Reading a nanobody interface with a MarR family regulator

The starting design is a nanobody that sits against a mostly helical patch of its target, a bacterial MarR family transcriptional regulator.

Target: MKRKTDHPPEIEPIQDKSRVEPPTATQAAAKEPVLAVMRELVRTYQAFYTYDEEHIRQLGLTVPQFDVICTLGNTPGMMMGQIAEKTLVTKGTLTGIVDRLEKKGLVRREVPPDNRRCFIVVLTVDGERVFEEVFPAHIAYMKERLSSLSHEEMQYIQRSLIRLREFF

Starting design: QVQLQESGGGLVQAGGSLRLSCKASGITVSDYIMTWYRQAPGKERELVALILANGFTNTVDSVKGRFTISRDNVQNTVYLEMNNLKPEDTAVYYCNAYDPTKAVNYWGQGTQVTVSS

Structure prediction before any mutation:
């Protein structure tokens, strides 16, 4: 947790023009451009999450529940691995989220007739009703915050984020 | 000109029941997400139950099975049926109407519920 500011050396009683103090390893690391990029990535996610969660909470859902419902919307259903790939929910926590949504009557598990070794998760009728109301509302909420960005700006940001994601 | 008026609060013994009402004017309750919130002394206001415009309802786990939200579109009124009340349910209960496309909230003035042991 070292906060850095550059500070120049102090002069001792004997003048010595040859005394130049190089930056420490931590001071040099703190100035690396990669740190600024990673910091802004984290700050952007935190700001997005705060704005996102506020709206989703007012819809009576947790962020993971909303993510799963919207991922399943406009689909015939999908396997748990597919849901994990398309959401921010890890496979380890996804089972619990689906269990809770199933208890709410919003999703159900099905075993396809021609593939007994796996199951898919689908929205119920009530799940479809929830999706049909909350998804357009959330998109409108996001559009409101981003309304001052031009299409060109949005495309530039999107391309930059895709490029960054490719390194991980 | 939007007004939400809560009623039905009061003092009740633990294990008892109350029905809260939220009469709306200036809006149509079936066009909004209607929500009951509550705020106990010294605590943050918390969502208790909601009903979406399409009629789907949801309640928080702490009151699931005890509280039921419903809507009467003819009376333009939203209800909260509260059964098996506990002292921890003591709070001021607020009605909220939310238009998610305009991001606008309307609030009632609240009604006090006190559950004695």
């Amino acid at each position: 947790m070292k906060r850095k500011t550059d500070h120049p050396p102090e002069i001792e009683p004997i003048q010595d023009k040859s005394r130049v103090e190089p930056p420490t390893a931590t001071q040099a690391a703190a100035k690396e451009p990669v740190l600024a990029v990673m910091r802004e990535l984290v700050r952007t996610y935190q700001a997005f999450y705060t704005y996102d969660e506020e709206h989703i909470r007012q819809l009576g859902l947790t962020v993971p529940q909303f993510d799963v419902i919207c991922t399943l919307g406009n689909t015939p259903g999908m396997m748990m691995g597919q849901i994990a790939e398309k959401t921010l929910v890890t496979k380890g926590t996804l089972t619990g989220i689906v269990d809770r949504l199933e208890k709410k009557g919003l999703v159900r598990r099905e075993v396809p007739p021609d593939n007994r070794r796996c199951f898919i998760v689908v929205l119920t009728v009530d799940g479809e009703r929830v999706f049909e109301e909350v998804f357009p509302a959330h998109i409108a909420y996001m559009k409101e915050r981003l309304s001052s960005l031009s299409h060109e700006e949005m495309q530039y940001i999107q391309r930059s984020l895709i490029r960054l994601r490719e390194f991980f | 000109q939007v007004q939400l008026q809560e009623s039905g609060g009061g003092l009740v013994q633990a294990g008892g029941s109350l029905r809260l009402s939220c009469k709306a004017s200036g809006i149509t309750v079936s066009d909004y997400i209607m929500t009951w919130y509550r705020q106990a002394p010294g605590k943050e206001r918390e969502l208790v139950a909601l009903i979406l415009a399409n009629g789907f309802t949801n309640t928080v786990d702490s009151v699931k099975g005890r509280f039921t939200i419903s809507r009467d579109n003819v009376q333009n009124t939203v209800y909260l049926e509260m059964n098996n009340l506990k002292p921890e349910d003591t709070a001021v209960y607020y009605c909220n109407a939310y238009d998610p496309t305009k991001a606008v909230n309307y609030w009632g003035q609240g009604t006090q519920v006190t559950v004695s042991s």

From the binder's CDR2 loop, L50, L52 and F56 lie against a largely nonpolar surface that includes the target's L59, L106 and V130, while A53, N54 and N58 supply hydrogen bonds. From CDR3, Y98, P100 and N105 reach the target's H55, Q58 and A137. Numbering is sequential along each chain.

Every structure and outcome here comes from prediction rather than experiment. All edits are to the binder, and each design is compared with the baseline, the best so far.

1. N54 hydrogen-bonds to the target's E133 and the backbone of its R129, while T59 grazes target K104. What would you expect N54Y+T59S to do to binding? Result: Weaken it, the prediction says, so the baseline stays. No reliable pose emerges. Losing asparagine's hydrogen bonds may matter, but the edits cannot be separated.

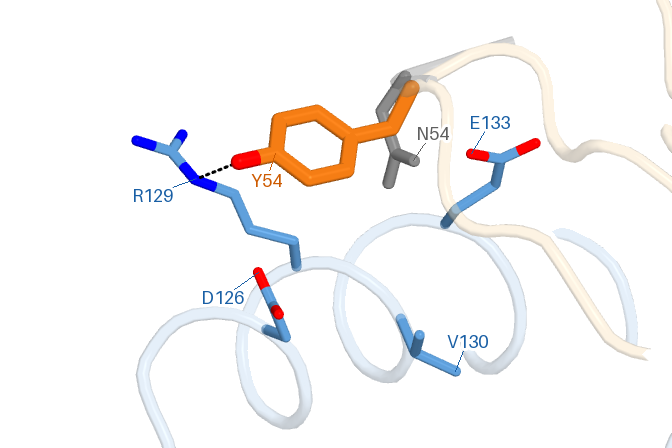
N54Y beside target D126, R129, V130 and E133, with the old side chain gray, the new one orange and target residues blue. The close-ups each come from a single predicted structure, whose polar contacts are dashed; the discussion ignores those that don't recur across predictions.

2. L50 rests on the target's L59, and P100 on its A137. Would you tag L50S+P100W as better, worse or a tie? Result: Far worse in the model, and both edits are dropped. The binder's placement is uncertain. Serine may give up nonpolar contact, or tryptophan may be too bulky.

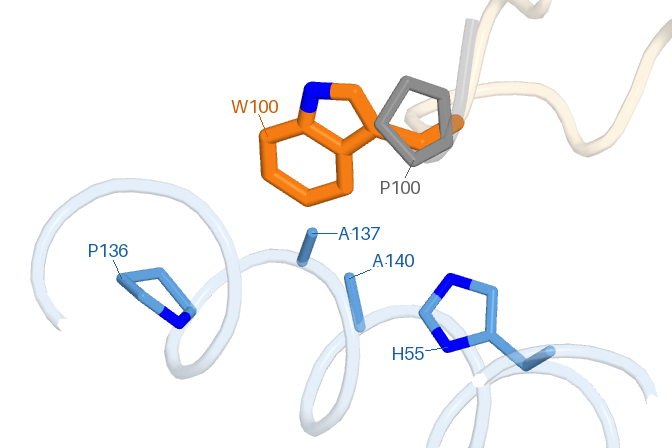
P100W, overlaid on the earlier pose, with target H55, P136, A137 and A140.

3. Return to N54, with its bonds to target R129 and E133. Does N54K loosen the binder's predicted hold? Result: No, the modelled hold becomes firmer, and N54K enters the baseline. K54 lies against target E132 and E133, retaining only the backbone hydrogen bond to E133, while binder F56 loses touch with target D126. A positive charge beside two glutamates probably outweighs these losses.

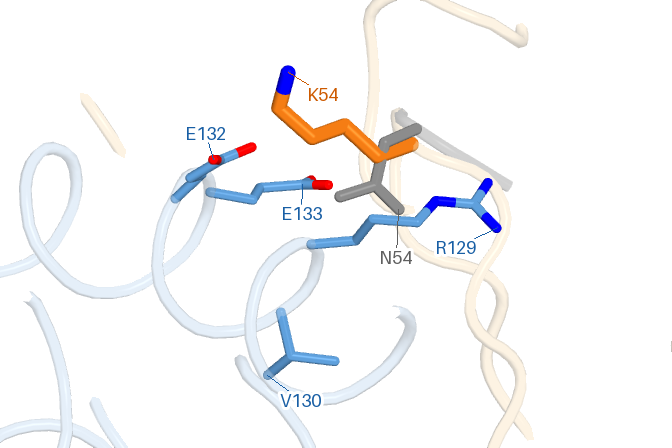
N54K with target R129, V130, E132 and E133.

4. Y98 leans on the target's H55 and Q58. Does Y98Q give better predicted affinity than the baseline? Result: No, about equal, so Y98 stays. Glutamine hydrogen-bonds to H55, and other contacts shift: binder D61 gains a salt bridge to target R100, while binder P100 and N105 lose their partners. The gains and losses may cancel.

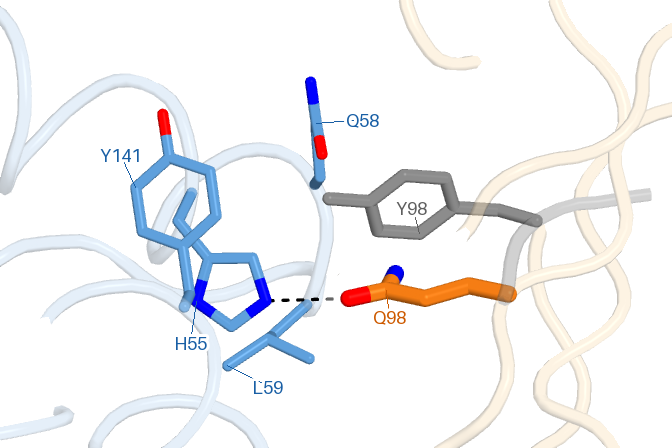
Y98Q with target H55, Q58, L59 and Y141.

5. N58 hydrogen-bonds to the target's G60 backbone and to its K104, which binder T59 only brushes. What, if anything, should N58Q+T59R do to binding? Result: Probably nothing, by this prediction, and neither edit is kept. Q58 makes the same bonds and R59 finds no lasting partner, which would explain the tie.

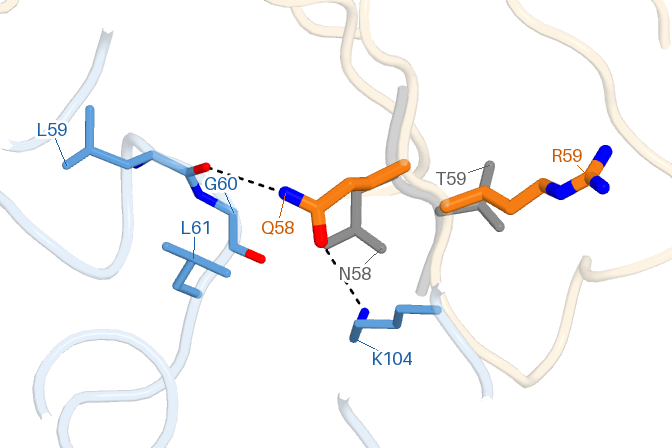
N58Q+T59R with target L59, G60, L61 and K104.

6. K54 sits against the target's E132 and E133. Is K54D better, worse or a tie? Result: Far worse, as computed, so lysine stays. There is no dependable pose, but aspartate beside two glutamates is likely to be repelled, consistent with the gain from lysine.

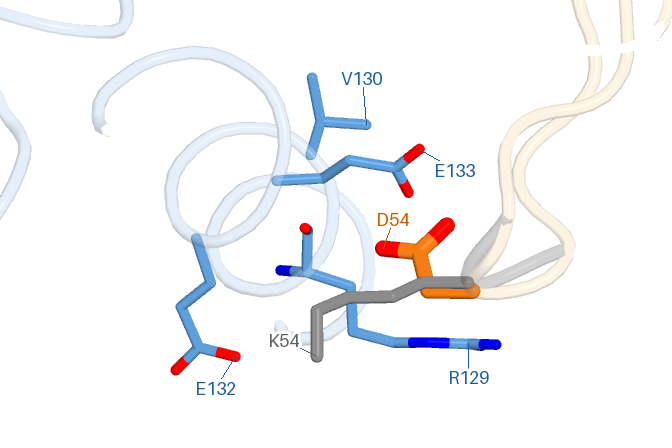
K54D, overlaid on the earlier pose, with target R129, V130, E132 and E133.

7. L50 now touches the target's G60, and Y98 its H55 and Q58. Does L50E+Y98R reduce the binder's hold? Result: Yes, the predicted hold is greatly reduced, and the baseline stands. The model cannot place this design with confidence. Burying either new charge could be costly.

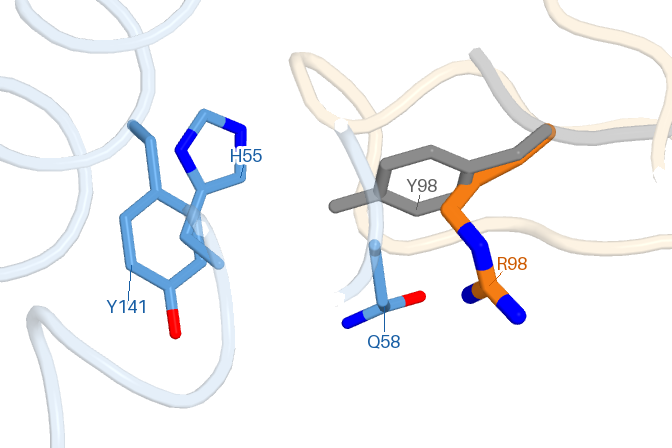
Y98R, overlaid on the earlier pose, with target H55, Q58 and Y141.

8. L52 contacts the target's V130 and E133. Does L52F improve on the baseline's affinity? Result: Yes, predicted affinity is better, and L52F is carried forward with N54K. The ring keeps both contacts and also reaches target L59 and V134, apparently filling a nonpolar hollow more completely. Binder F56 also regains target D126.

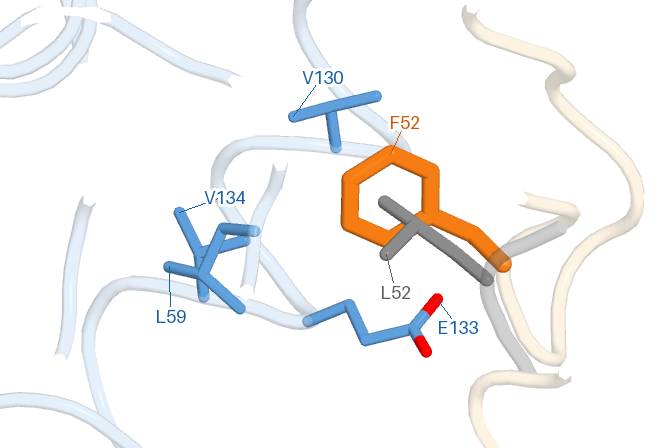
L52F with target L59, V130, E133 and V134.

9. F56 covers the target's L106, D126 and V130. How would you expect F56M to affect binding? Result: It is predicted to weaken it, so F56 stays. Methionine no longer reaches L106, and binder F52 slips off target L59. A broad ring seems to suit this surface better than a flexible chain.

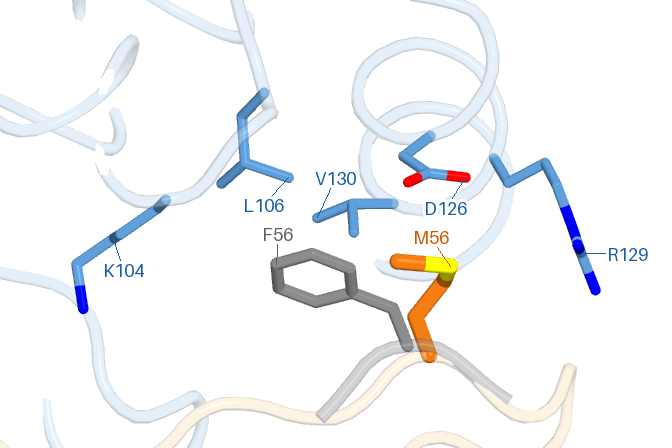
F56M with target K104, L106, D126, R129 and V130.

10. I33, in CDR1, only skims the target's L59 and E133. Which tag fits I33Y: better, worse or tie? Result: Far worse in the prediction, and it is discarded. Tyrosine presses on both residues and hydrogen-bonds to the E133 backbone, while binder P100 leaves target A137. The contacts, mostly gains, do not explain so large a drop.

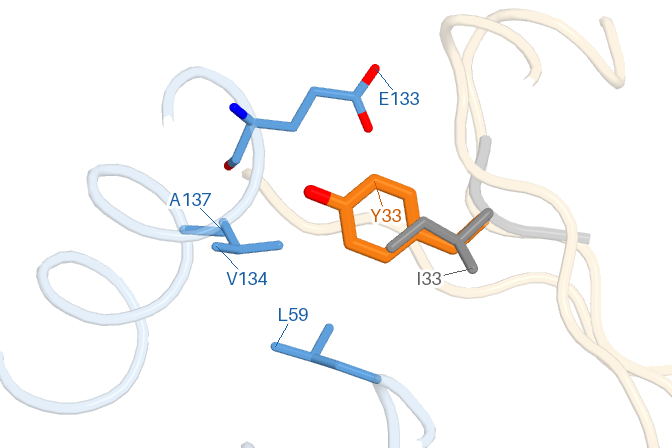
I33Y with target L59, E133, V134 and A137.

11. L50 is back against the target's L59, and Y98 still meets its H55 and Q58. Does L50W+Y98P weaken the grip? Result: Yes, the modelled grip is much weaker, and neither edit survives. No trustworthy pose results. Tryptophan may crowd the interface, or proline may distort CDR3 while removing an aromatic contact.

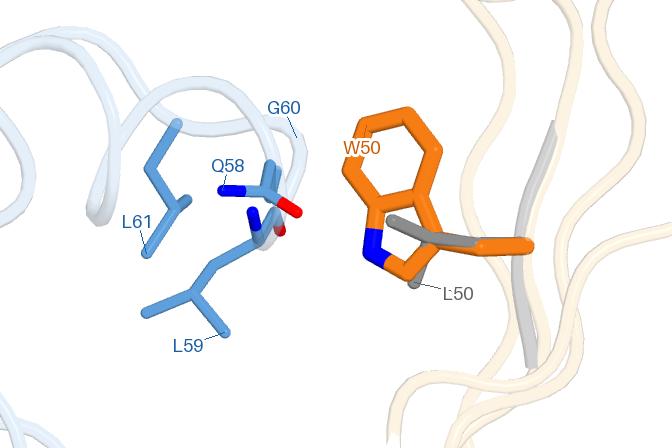
L50W, overlaid on the earlier pose, with target Q58, L59, G60 and L61.

12. F52 spans the target's L59, V130, E133 and V134, and P100 meets its A137. Does F52I+P100G raise affinity? Result: No, computed affinity is poorer, and the baseline holds. I52 loses L59 and V134, and G100 scarcely reaches target A137 and A140. Either smaller residue could leave a gap.

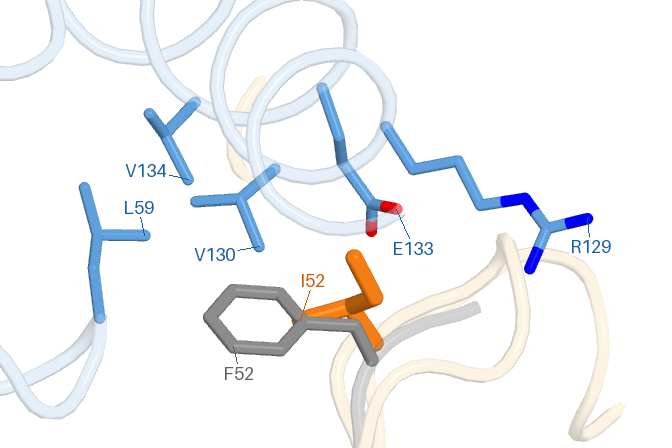
F52I with target L59, R129, V130, E133 and V134.

13. Take the same pair, F52 in its hollow and P100 on target A137. What should F52Y+P100S do to binding? Result: Probably weaken it, according to the model, so both edits are set aside. Both positions keep their contacts, and Y52 adds a hydrogen bond to the target's L59 backbone. Burying a hydroxyl or losing proline's rigidity might be the cost, but the contacts do not settle it.

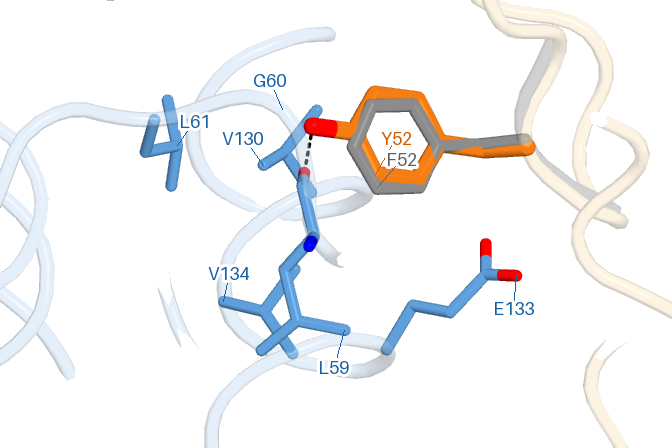
F52Y with target L59, G60, L61, V130, E133 and V134.

14. I33 lightly touches the target's L59 and E133, and binder A53 makes a backbone hydrogen bond to E133. Would you call I33L+A53G better, worse or a tie? Result: Far worse, as modelled, leaving the baseline unchanged. The pose is unresolved. Glycine may loosen CDR2, or leucine's different branching may fit poorly.

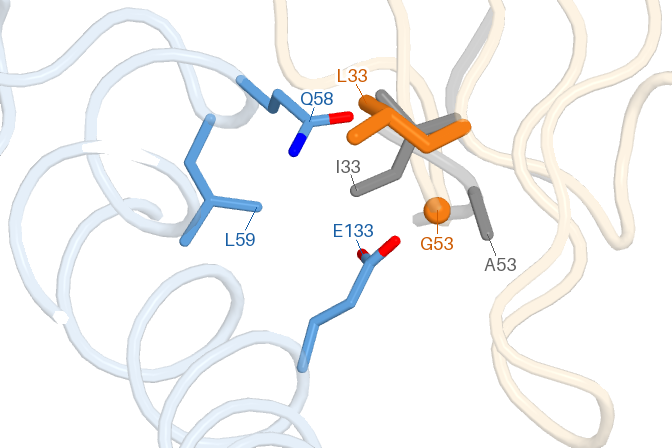
I33L+A53G, overlaid on the earlier pose, with target Q58, L59 and E133.

15. F56 lies on the target's L106, D126 and V130, while binder A103 has no steady partner. Does F56Y+A103N lessen the hold? Result: No, the predicted hold is firmer, and both edits join the baseline. Y56 keeps the ring's contacts and hydrogen-bonds to the target's K104 backbone. N103 hydrogen-bonds to target Q58 and touches target Y141. Either edit, or both, could supply the gain.

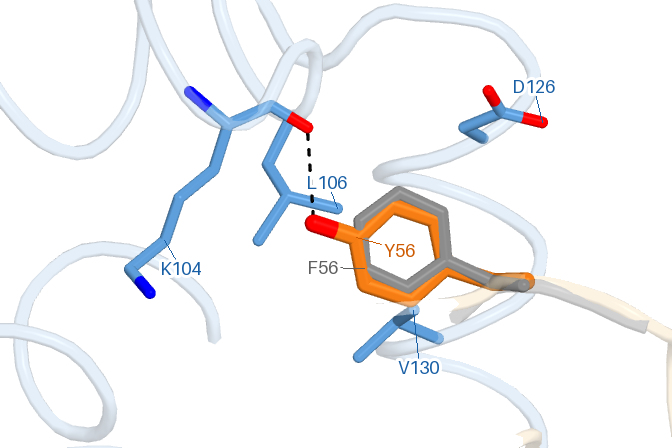
F56Y with target K104, L106, D126 and V130.

16. N105 hydrogen-bonds to the target's Q58. Does N105D bring better affinity? Result: No, predicted affinity is far poorer, so N105 stays. D105 hardly reaches Q58, and binder N103 loses its bond there too. Aspartate's side chain cannot donate a hydrogen bond, which may unravel this small network.

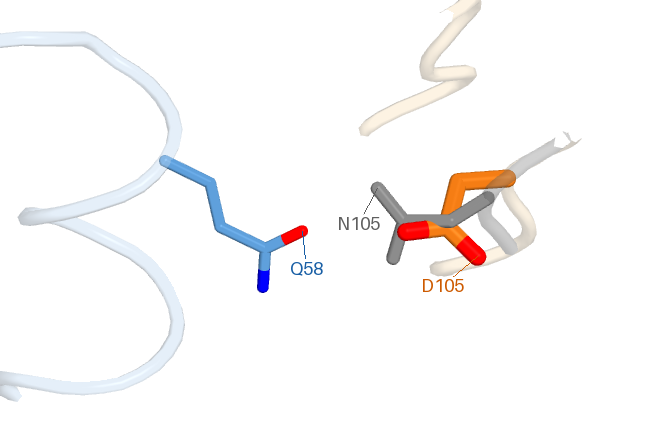
N105D with target Q58.

17. N58 hydrogen-bonds to the target's G60 backbone and its K104. What do you expect N58I to do to binding? Result: Probably nothing, as computed, and N58 is retained. Isoleucine settles against target G60 and L61, perhaps making up for the lost bonds with nonpolar contact.

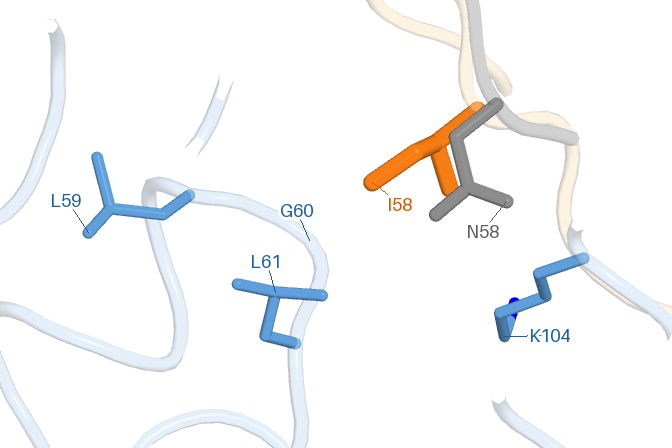
N58I with target L59, G60, L61 and K104.

The best design overall is design 15, carrying L52F+N54K+F56Y+A103N. It has a confidently modelled interface and is predicted to be far better than the start.

Final design: QVQLQESGGGLVQAGGSLRLSCKASGITVSDYIMTWYRQAPGKERELVALIFAKGYTNTVDSVKGRFTISRDNVQNTVYLEMNNLKPEDTAVYYCNAYDPTKNVNYWGQGTQVTVSS

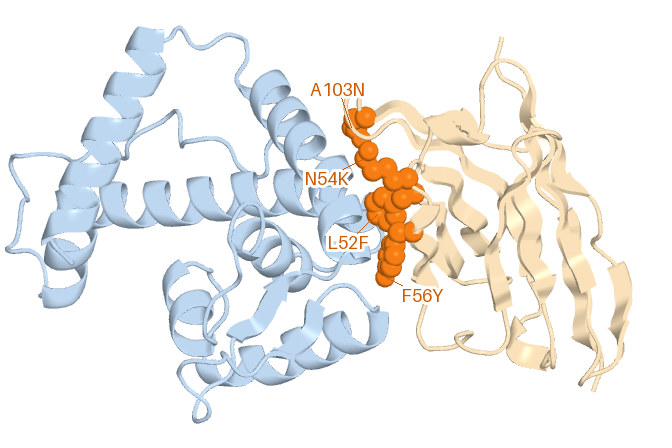
The whole final complex, with the target pale blue, the binder pale orange and side chains that differ from the start as orange spheres.

What, then, does this target want? In CDR2, the predictions favor phenylalanine at 52 against the target's L59, V130 and V134, and a positive side chain at 54 beside its E132 and E133. At binder position 56 they favor an aromatic ring, while 58 tolerates either an amide or isoleucine. In CDR3, they favor asparagine at 105 bonding to target Q58. The best design adds another asparagine at 103, although that edit is tested only alongside tyrosine at 56.

The predictions disfavor aspartate at binder positions 54 and 105, methionine at 56 and tyrosine at 33, where extra contacts bring no benefit. They also suggest keeping the binder's L50, A53 and P100, with the caution that these are only ever changed together with another residue.